Side-chain changes in a minibinder against ribosomal protein L7Ae

The target is ribosomal protein L7Ae from Eubacteriaceae.

Target sequence: MDNEKFYSFLGLCQRAGQVVSGEVAVNLQIQKRKIHLIILAKDASDNTKKKYTYQSQKNKIPILIFGNKELLGRAIGKEYRALIGIKDKNMAINLINIQRINNIGGETRV

Starting binder sequence: SKYSKEFEKYRTNFMAVYRGLKREAKKLKGKNKEKAEKVVQKMAQEGRKAKSPKEMVEIAGDAVVEMDKIIKEERKEQ

Predicted complex (target, then binder):
């Protein structure tokens, strides 16, 4: 229920051309300073989680560990996706706010 | 006040969603376009009455979920 808003909003971001996914594309856009939110699947590998937690801290980019590879991929019209970057600052803030409201109502599964 | 400035940041984010949904509504056709325009109108009406940041985020989220359903319905018709 609460997760539906997050995934639907990811769909909006994708249709607006504001989503990049996969390490190559996300790394390139981080270097260009065009990423305002990193989203990692809960079932991403430990190495991927460590790498992008470091990237988040180094570049001062917010990071959310949310959902799983299947649901994140489906939300953006793709197969499994462990890693998503959001290019639009306002859309990034809205995703963070949606996640925070869901977290208030229940337990977050890192 | 500090409270008013924080609320205005949420309104800026709300308006960005609103503009995104308006763009999506313009791409739809026929009955689906009419449904989408009503979603956007309802979002605007509720947003003007919103009294808290939480309420604004919830209104925007509900509108996005409704729009997503309309877009999925139109894709099935194709």
């Amino acid at each position: 229920m609460d997760n539906e808003k997050f995934y639907s909003f990811l769909g909006l971001c994708q249709r607006a051309g504001q989503v990049v996914s996969g390490e190559v594309a996300v790394n390139l856009q981080i270097q260009k300073r065009k990423i305002h939110l990193i989203i990692l699947a809960k079932d991403a590998s430990d190495n991927t989680k460590k790498k992008y937690t470091y990237q988040s801290q180094k570049n001062k980019i917010p990071i959310l560990i949310f959902g799983n590879k299947e649901l994140l991929g489906r939300a953006i019209g793709k197969e499994y996706r462990a890693l998503i970057g959001i290019k639009d600052k306002n859309m990034a803030i809205n995703l963070i706010n949606i996640q925070r409201i869901n977290n208030i109502g229940g337990e977050t599964r890192v | 006040s500090k409270y008013s400035k924080e609320f205005e940041k949420y309104r800026t984010n709300f308006m960005a969603v609103y503009r995104g949904l308006k763009r999506e509504a313009k791409k739809l056709k026929g009955k689906n376009k009419e449904k989408a325009e009503k979603v956007v109108q309802k979002m605007a009406q509720e947003g003007r009455k919103a009294k808290s940041p939480k309420e604004m985020v919830e209104i925007a989220g509900d509108a996005v979920v409704e729009m997503d359903k309309i877009i999925k319905e139109e894709r099935k018709e194709q």

All structures and binding effects described here are computed, and they would need to be confirmed by experiment.

The D62E mutant shows poorer predicted binding than the starting design, which remains the template for further changes. In the binder's third helix, D62 forms a salt bridge with target K5, whereas E62 only grazes that lysine. The charge is the same, so the extra methylene probably puts the carboxylate out of position.

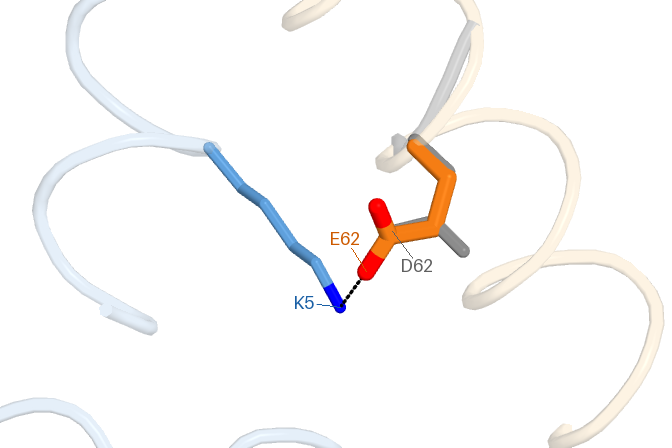
D62E beside target K5, with the old side chain in gray, the new one in orange and the target in blue. These views use one predicted model apiece and draw its polar contacts as dashes; some don't hold up in repeat predictions, and the text doesn't count them.

V64A in the binder greatly strengthens predicted binding, and this mutant becomes the template. V64, in the third helix, lies against target S8, F9 and L12, while alanine keeps only F9. The first helix adjusts as well. Binder N13 trades a backbone hydrogen bond with target N94 for a bond to the backbone of target N90, binder N13 and V17 settle against N94, and binder L21 and E24 leave target L12. The smaller side chain seems to let the helices seat more favorably.

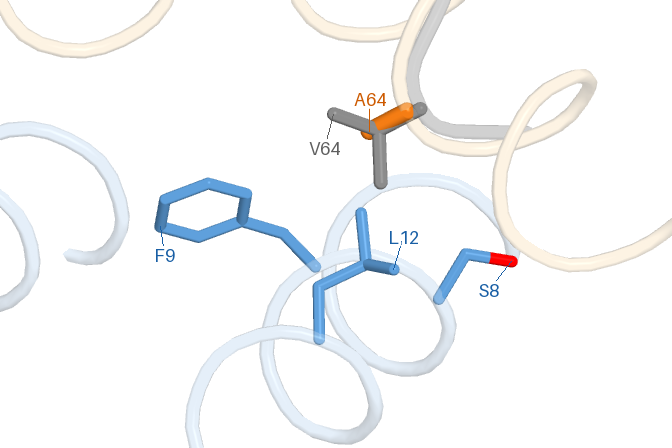
V64A with target S8, F9 and L12.

According to the model, E46A probably leaves recognition of the target intact. Neither glutamate nor alanine makes a lasting target contact from this position in the second helix, which is consistent with the neutral result. The change is not kept.

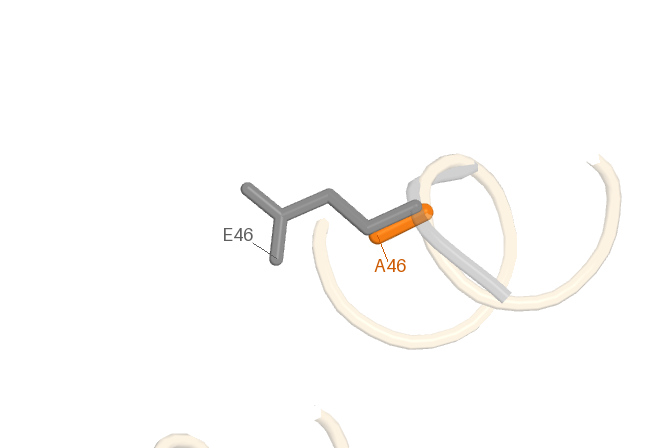
E46A, with no target residue near enough to be drawn.

The K27R + A64G mutant shows far poorer predicted binding and is set aside. In the template, K27 of the first helix brushes target R15 and A64 rests on target F9, but the mutant cannot be placed reliably on the target. Glycine removes the methyl group that meets F9 and tends to loosen helices, a plausible cause, although the two changes are not tested separately.

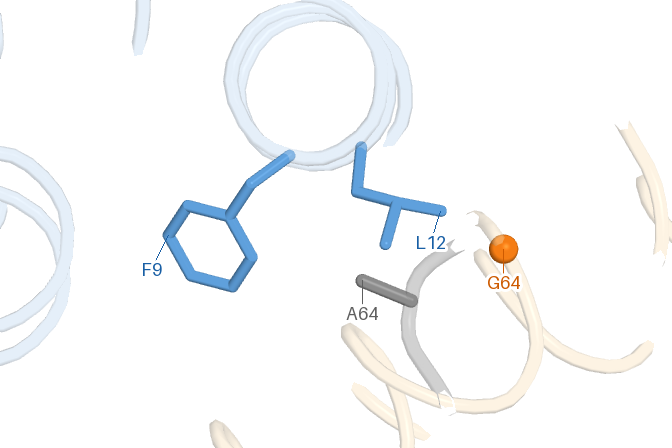
A64G with target F9 and L12.

G61D in the binder sharply weakens predicted binding, and the template stands. G61, in the third helix, makes only glancing contact with target K5. Aspartate might seem a natural partner for that lysine, yet no dependable bound arrangement emerges. There may be too little room for a side chain of this size where the helix passes the target.

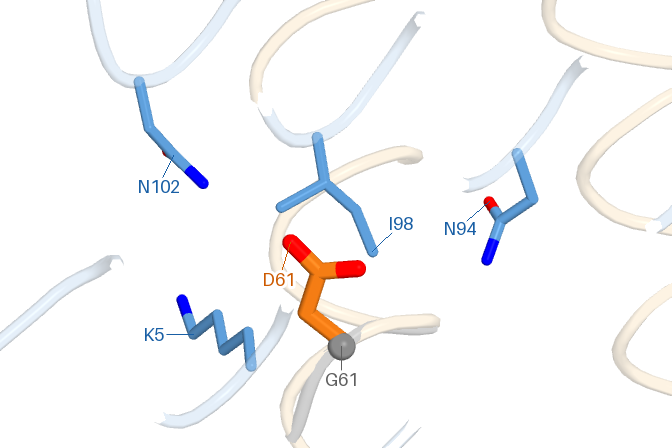
G61D laid onto the template's pose, with target K5, N94, I98 and N102.

By the model's estimate, V65Y probably impairs recognition severely. V65 of the third helix nestles against target E4, K5 and S8, and with tyrosine the binding geometry becomes uncertain. The compact valine appears to fit a surface that cannot accommodate a large ring, and it is retained.

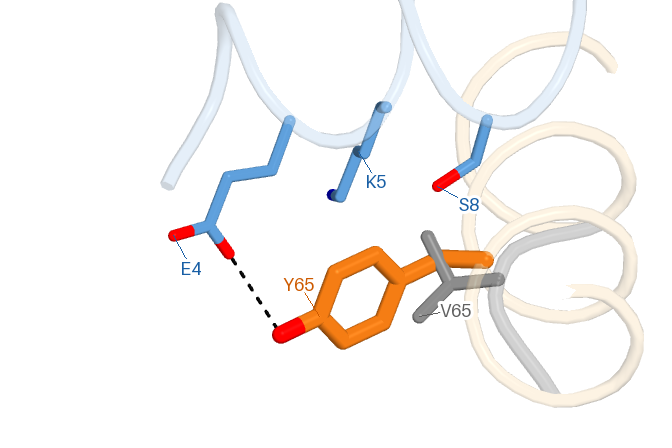
V65Y with target E4, K5 and S8.

The Y10N mutant shows much poorer computed binding. From the first helix, Y10 lies across target N97 and I101, whereas the mutant has no trustworthy docked structure. A short, polar asparagine presumably cannot replace the broad surface of the ring, so tyrosine stays.

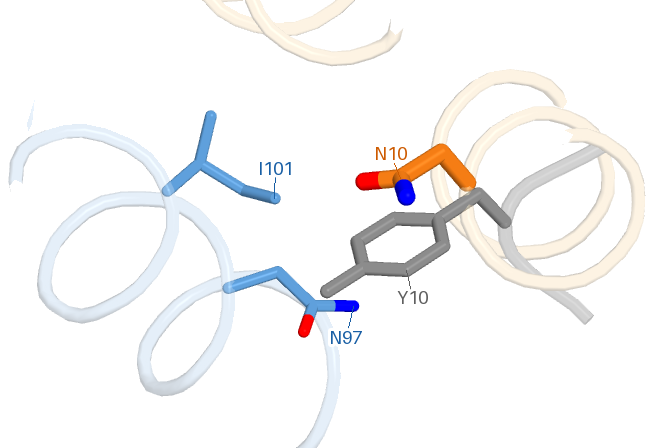
Y10N with target N97 and I101.

K54D + K69R in the binder's third helix weakens predicted binding. D54 keeps the lysine's contact with target I101 and adds a salt bridge to target R100, while R69 turns a marginal contact with target E4 into another salt bridge. Elsewhere, binder N13, L21 and E24 revert to their starting contacts, and binder M67 loses target L12. Exposed ion pairs often contribute little, and here they may fail to pay for the altered seating. Neither change is carried forward.

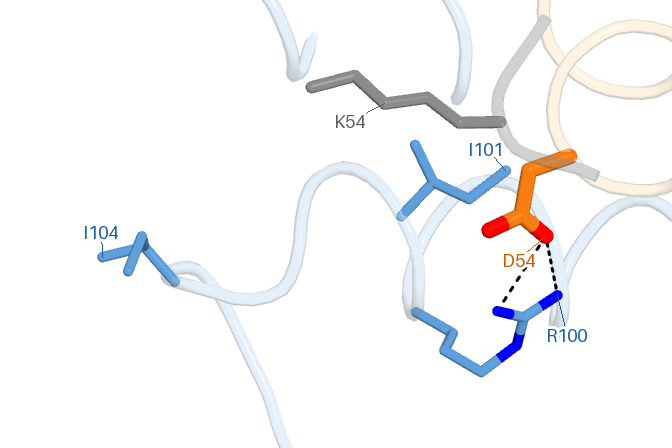
K54D with target R100, I101 and I104.

The model suggests that V65E greatly impairs recognition, so the template is unchanged. Valine's packing against target E4, K5 and S8 gives way to a complex too uncertain to interpret. Repulsion from E4 may contribute, but since tyrosine also fares badly, the simpler inference is that this site prefers a compact, nonpolar side chain.

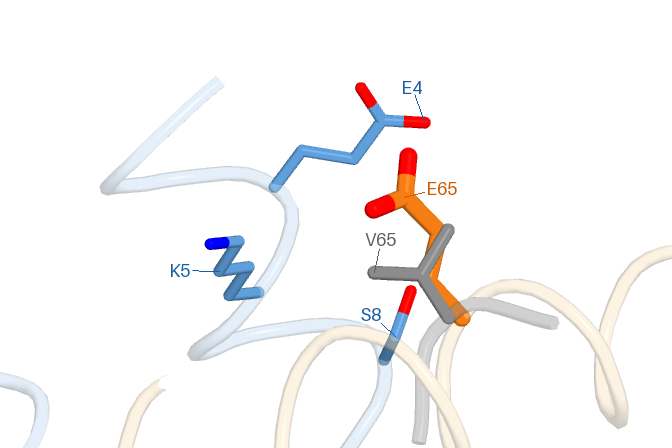
V65E with target E4, K5 and S8.

The K54I + E58R mutant shows far poorer predicted binding and is dropped. In the template's third helix, K54 leans on target I101 and E58 lightly touches target K5, while the mutant finds no convincing position. Arginine may bring an unwelcome positive charge near K5, and isoleucine may lack the lysine's reach, but the loss cannot be assigned to either alone.

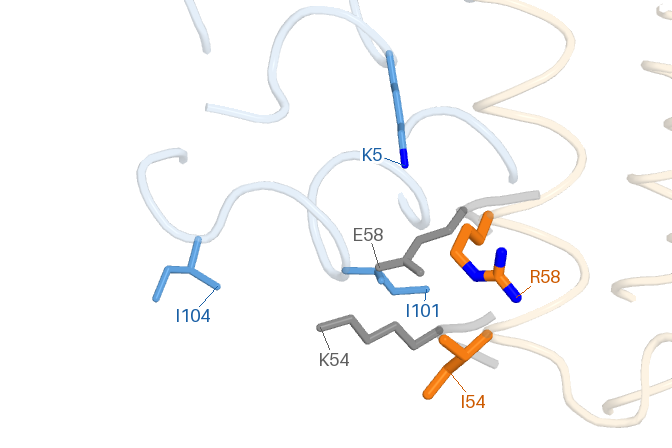
K54I + E58R with target K5, I101 and I104.

V17L in the binder greatly weakens modelled binding, and valine is kept. From the first helix, V17 contacts both target F9 and N94, whereas leucine retains only F9. Binder N13 also loses its packing on N94 and its hydrogen bond to the target N90 backbone, returning to its earlier backbone bond with N94. The longer side chain seems to undo part of the seating that came with V64A.

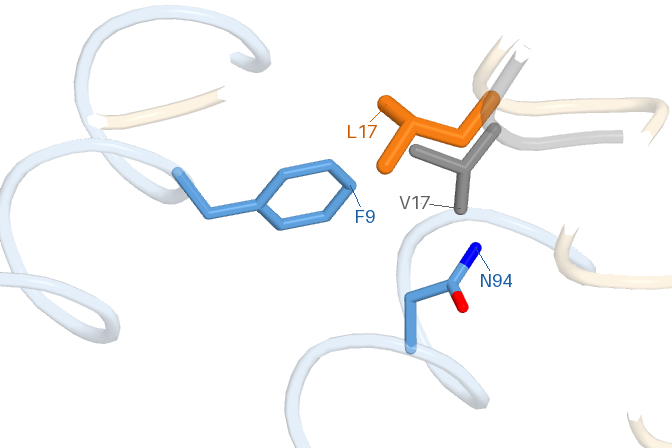
V17L with target F9 and N94.

According to the model, G20F + A60N probably enhances recognition, and this mutant becomes the template. Neither original residue has a persistent target contact. In the first helix, F20 now fills a hydrophobic patch formed by target F9, L12, A16 and M91, and in the third, N60 forms a hydrogen bond with target N94. Burying the ring and pairing the amides could both help, and this comparison does not separate them.

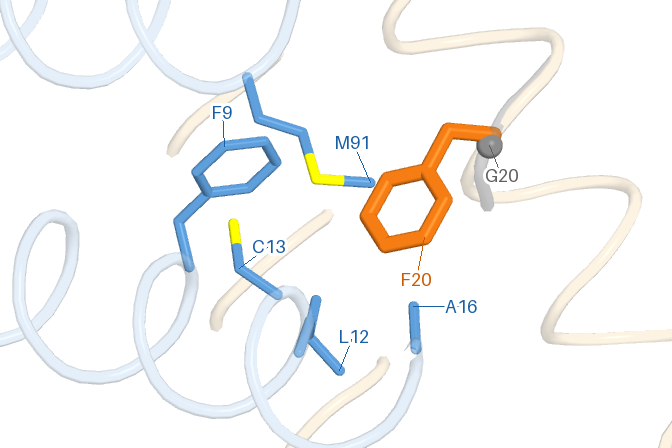
G20F with target F9, L12, C13, A16 and M91.

The K54W + G61I mutant shows much poorer predicted binding than the new template and is discarded. W54 still meets target I101, and I61 presses against target K5 and I98, where glycine merely skimmed K5. However, binder Y10 loses its packing on target N97, binder N13 on target N94, and binder F20 on target F9. Taken with G61D, this suggests that bulk at position 61 props the interface open, although tryptophan may share the responsibility.

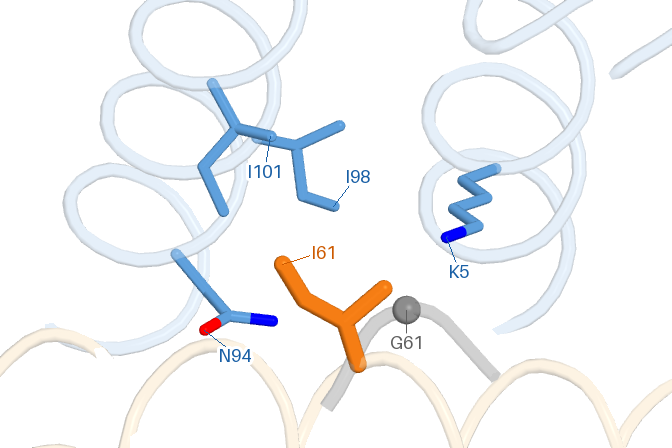
G61I with target K5, N94, I98 and I101.

I71L + R75E in the binder leaves predicted binding about as it is. Near the end of the third helix, leucine takes over isoleucine's packing against target R15, and E75 replaces a close approach of like charges with a salt bridge to that same arginine. The contacts do not explain the lack of gain, though solvent exposure may blunt the charge effect. The template keeps I71 and R75.

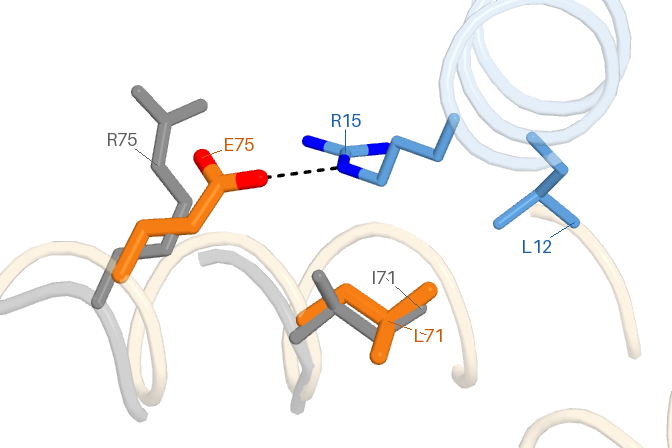
I71L + R75E with target L12 and R15.

By the model's estimate, V57F + I71K probably impairs recognition, and the pair is not adopted. V57 of the third helix fits against target N97, I98 and I101, and phenylalanine exchanges the I98 contact for target N94. K71 lies on target L12 instead of R15. A poorer fit of the ring or repulsion between the lysine and R15 could each account for the decline.

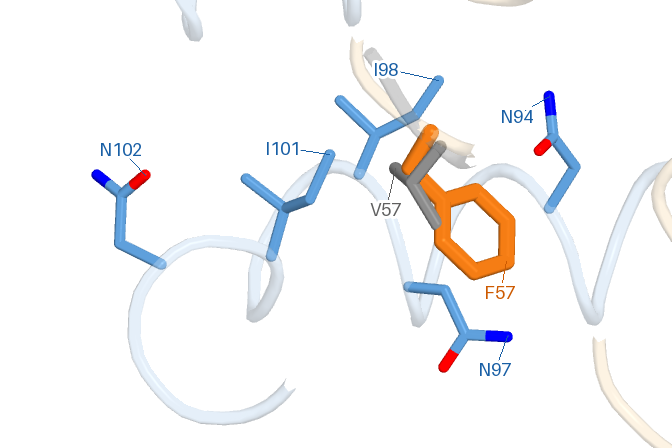
V57F with target N94, N97, I98, I101 and N102.

The N60S mutant shows essentially unchanged predicted binding, so N60 stays. Serine scarcely reaches target N94, and the asparagine's hydrogen bond is lost. That bond therefore appears dispensable, which points to F20 as the likelier source of the gain from G20F + A60N.

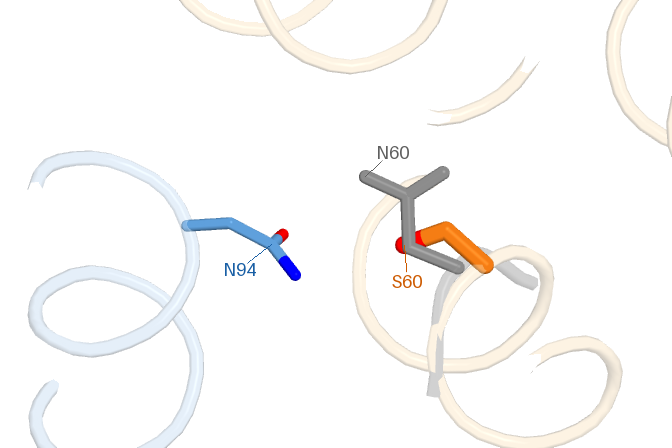
N60S with target N94.

The best design overall carries G20F + A60N + V64A. It has a confidently modelled interface and is predicted to bind far better than the starting design.

Final binder sequence: SKYSKEFEKYRTNFMAVYRFLKREAKKLKGKNKEKAEKVVQKMAQEGRKAKSPKEMVEINGDAAVEMDKIIKEERKEQ

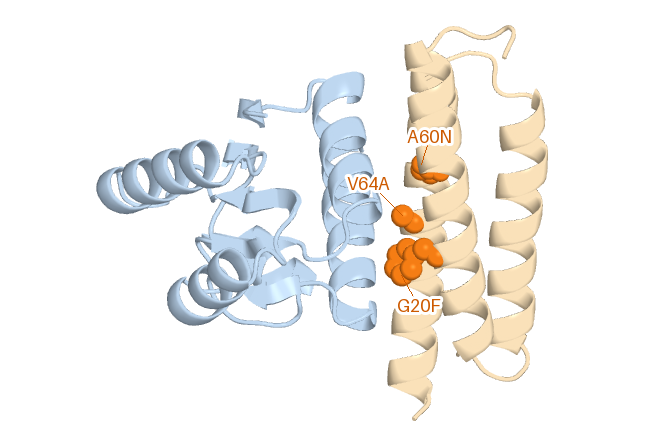
The final complex, with the target in pale blue, the binder in pale orange and the side chains changed from the start as orange spheres.

The predictions favor a binder whose first and third helices fit closely against the target's surface around F9 and L12 and its helix running from N90 to I101. In the binder's first helix, they favor an aromatic ring at position 10 against target N97, a compact valine at 17 against target F9 and N94, and probably a large hydrophobic ring at 20 against target F9, L12, A16 and M91. A hydrogen bond from binder N13 to the target N90 backbone accompanies the better seating.

In the binder's third helix, they favor glycine at 61, alanine at 64 facing target F9, valine at 65 and probably at 57, and the short aspartate at 62 paired with target K5. Binder position 60 tolerates asparagine or serine, and position 71 appears to accept isoleucine or leucine beside target R15. The predictions argue against added bulk at binder positions 17, 61, 64 and 65, against an acid at 61 or 65, and against shrinking Y10. Mutants with extra salt bridges bring no computed gain, so close fit appears to matter more than added charge pairs.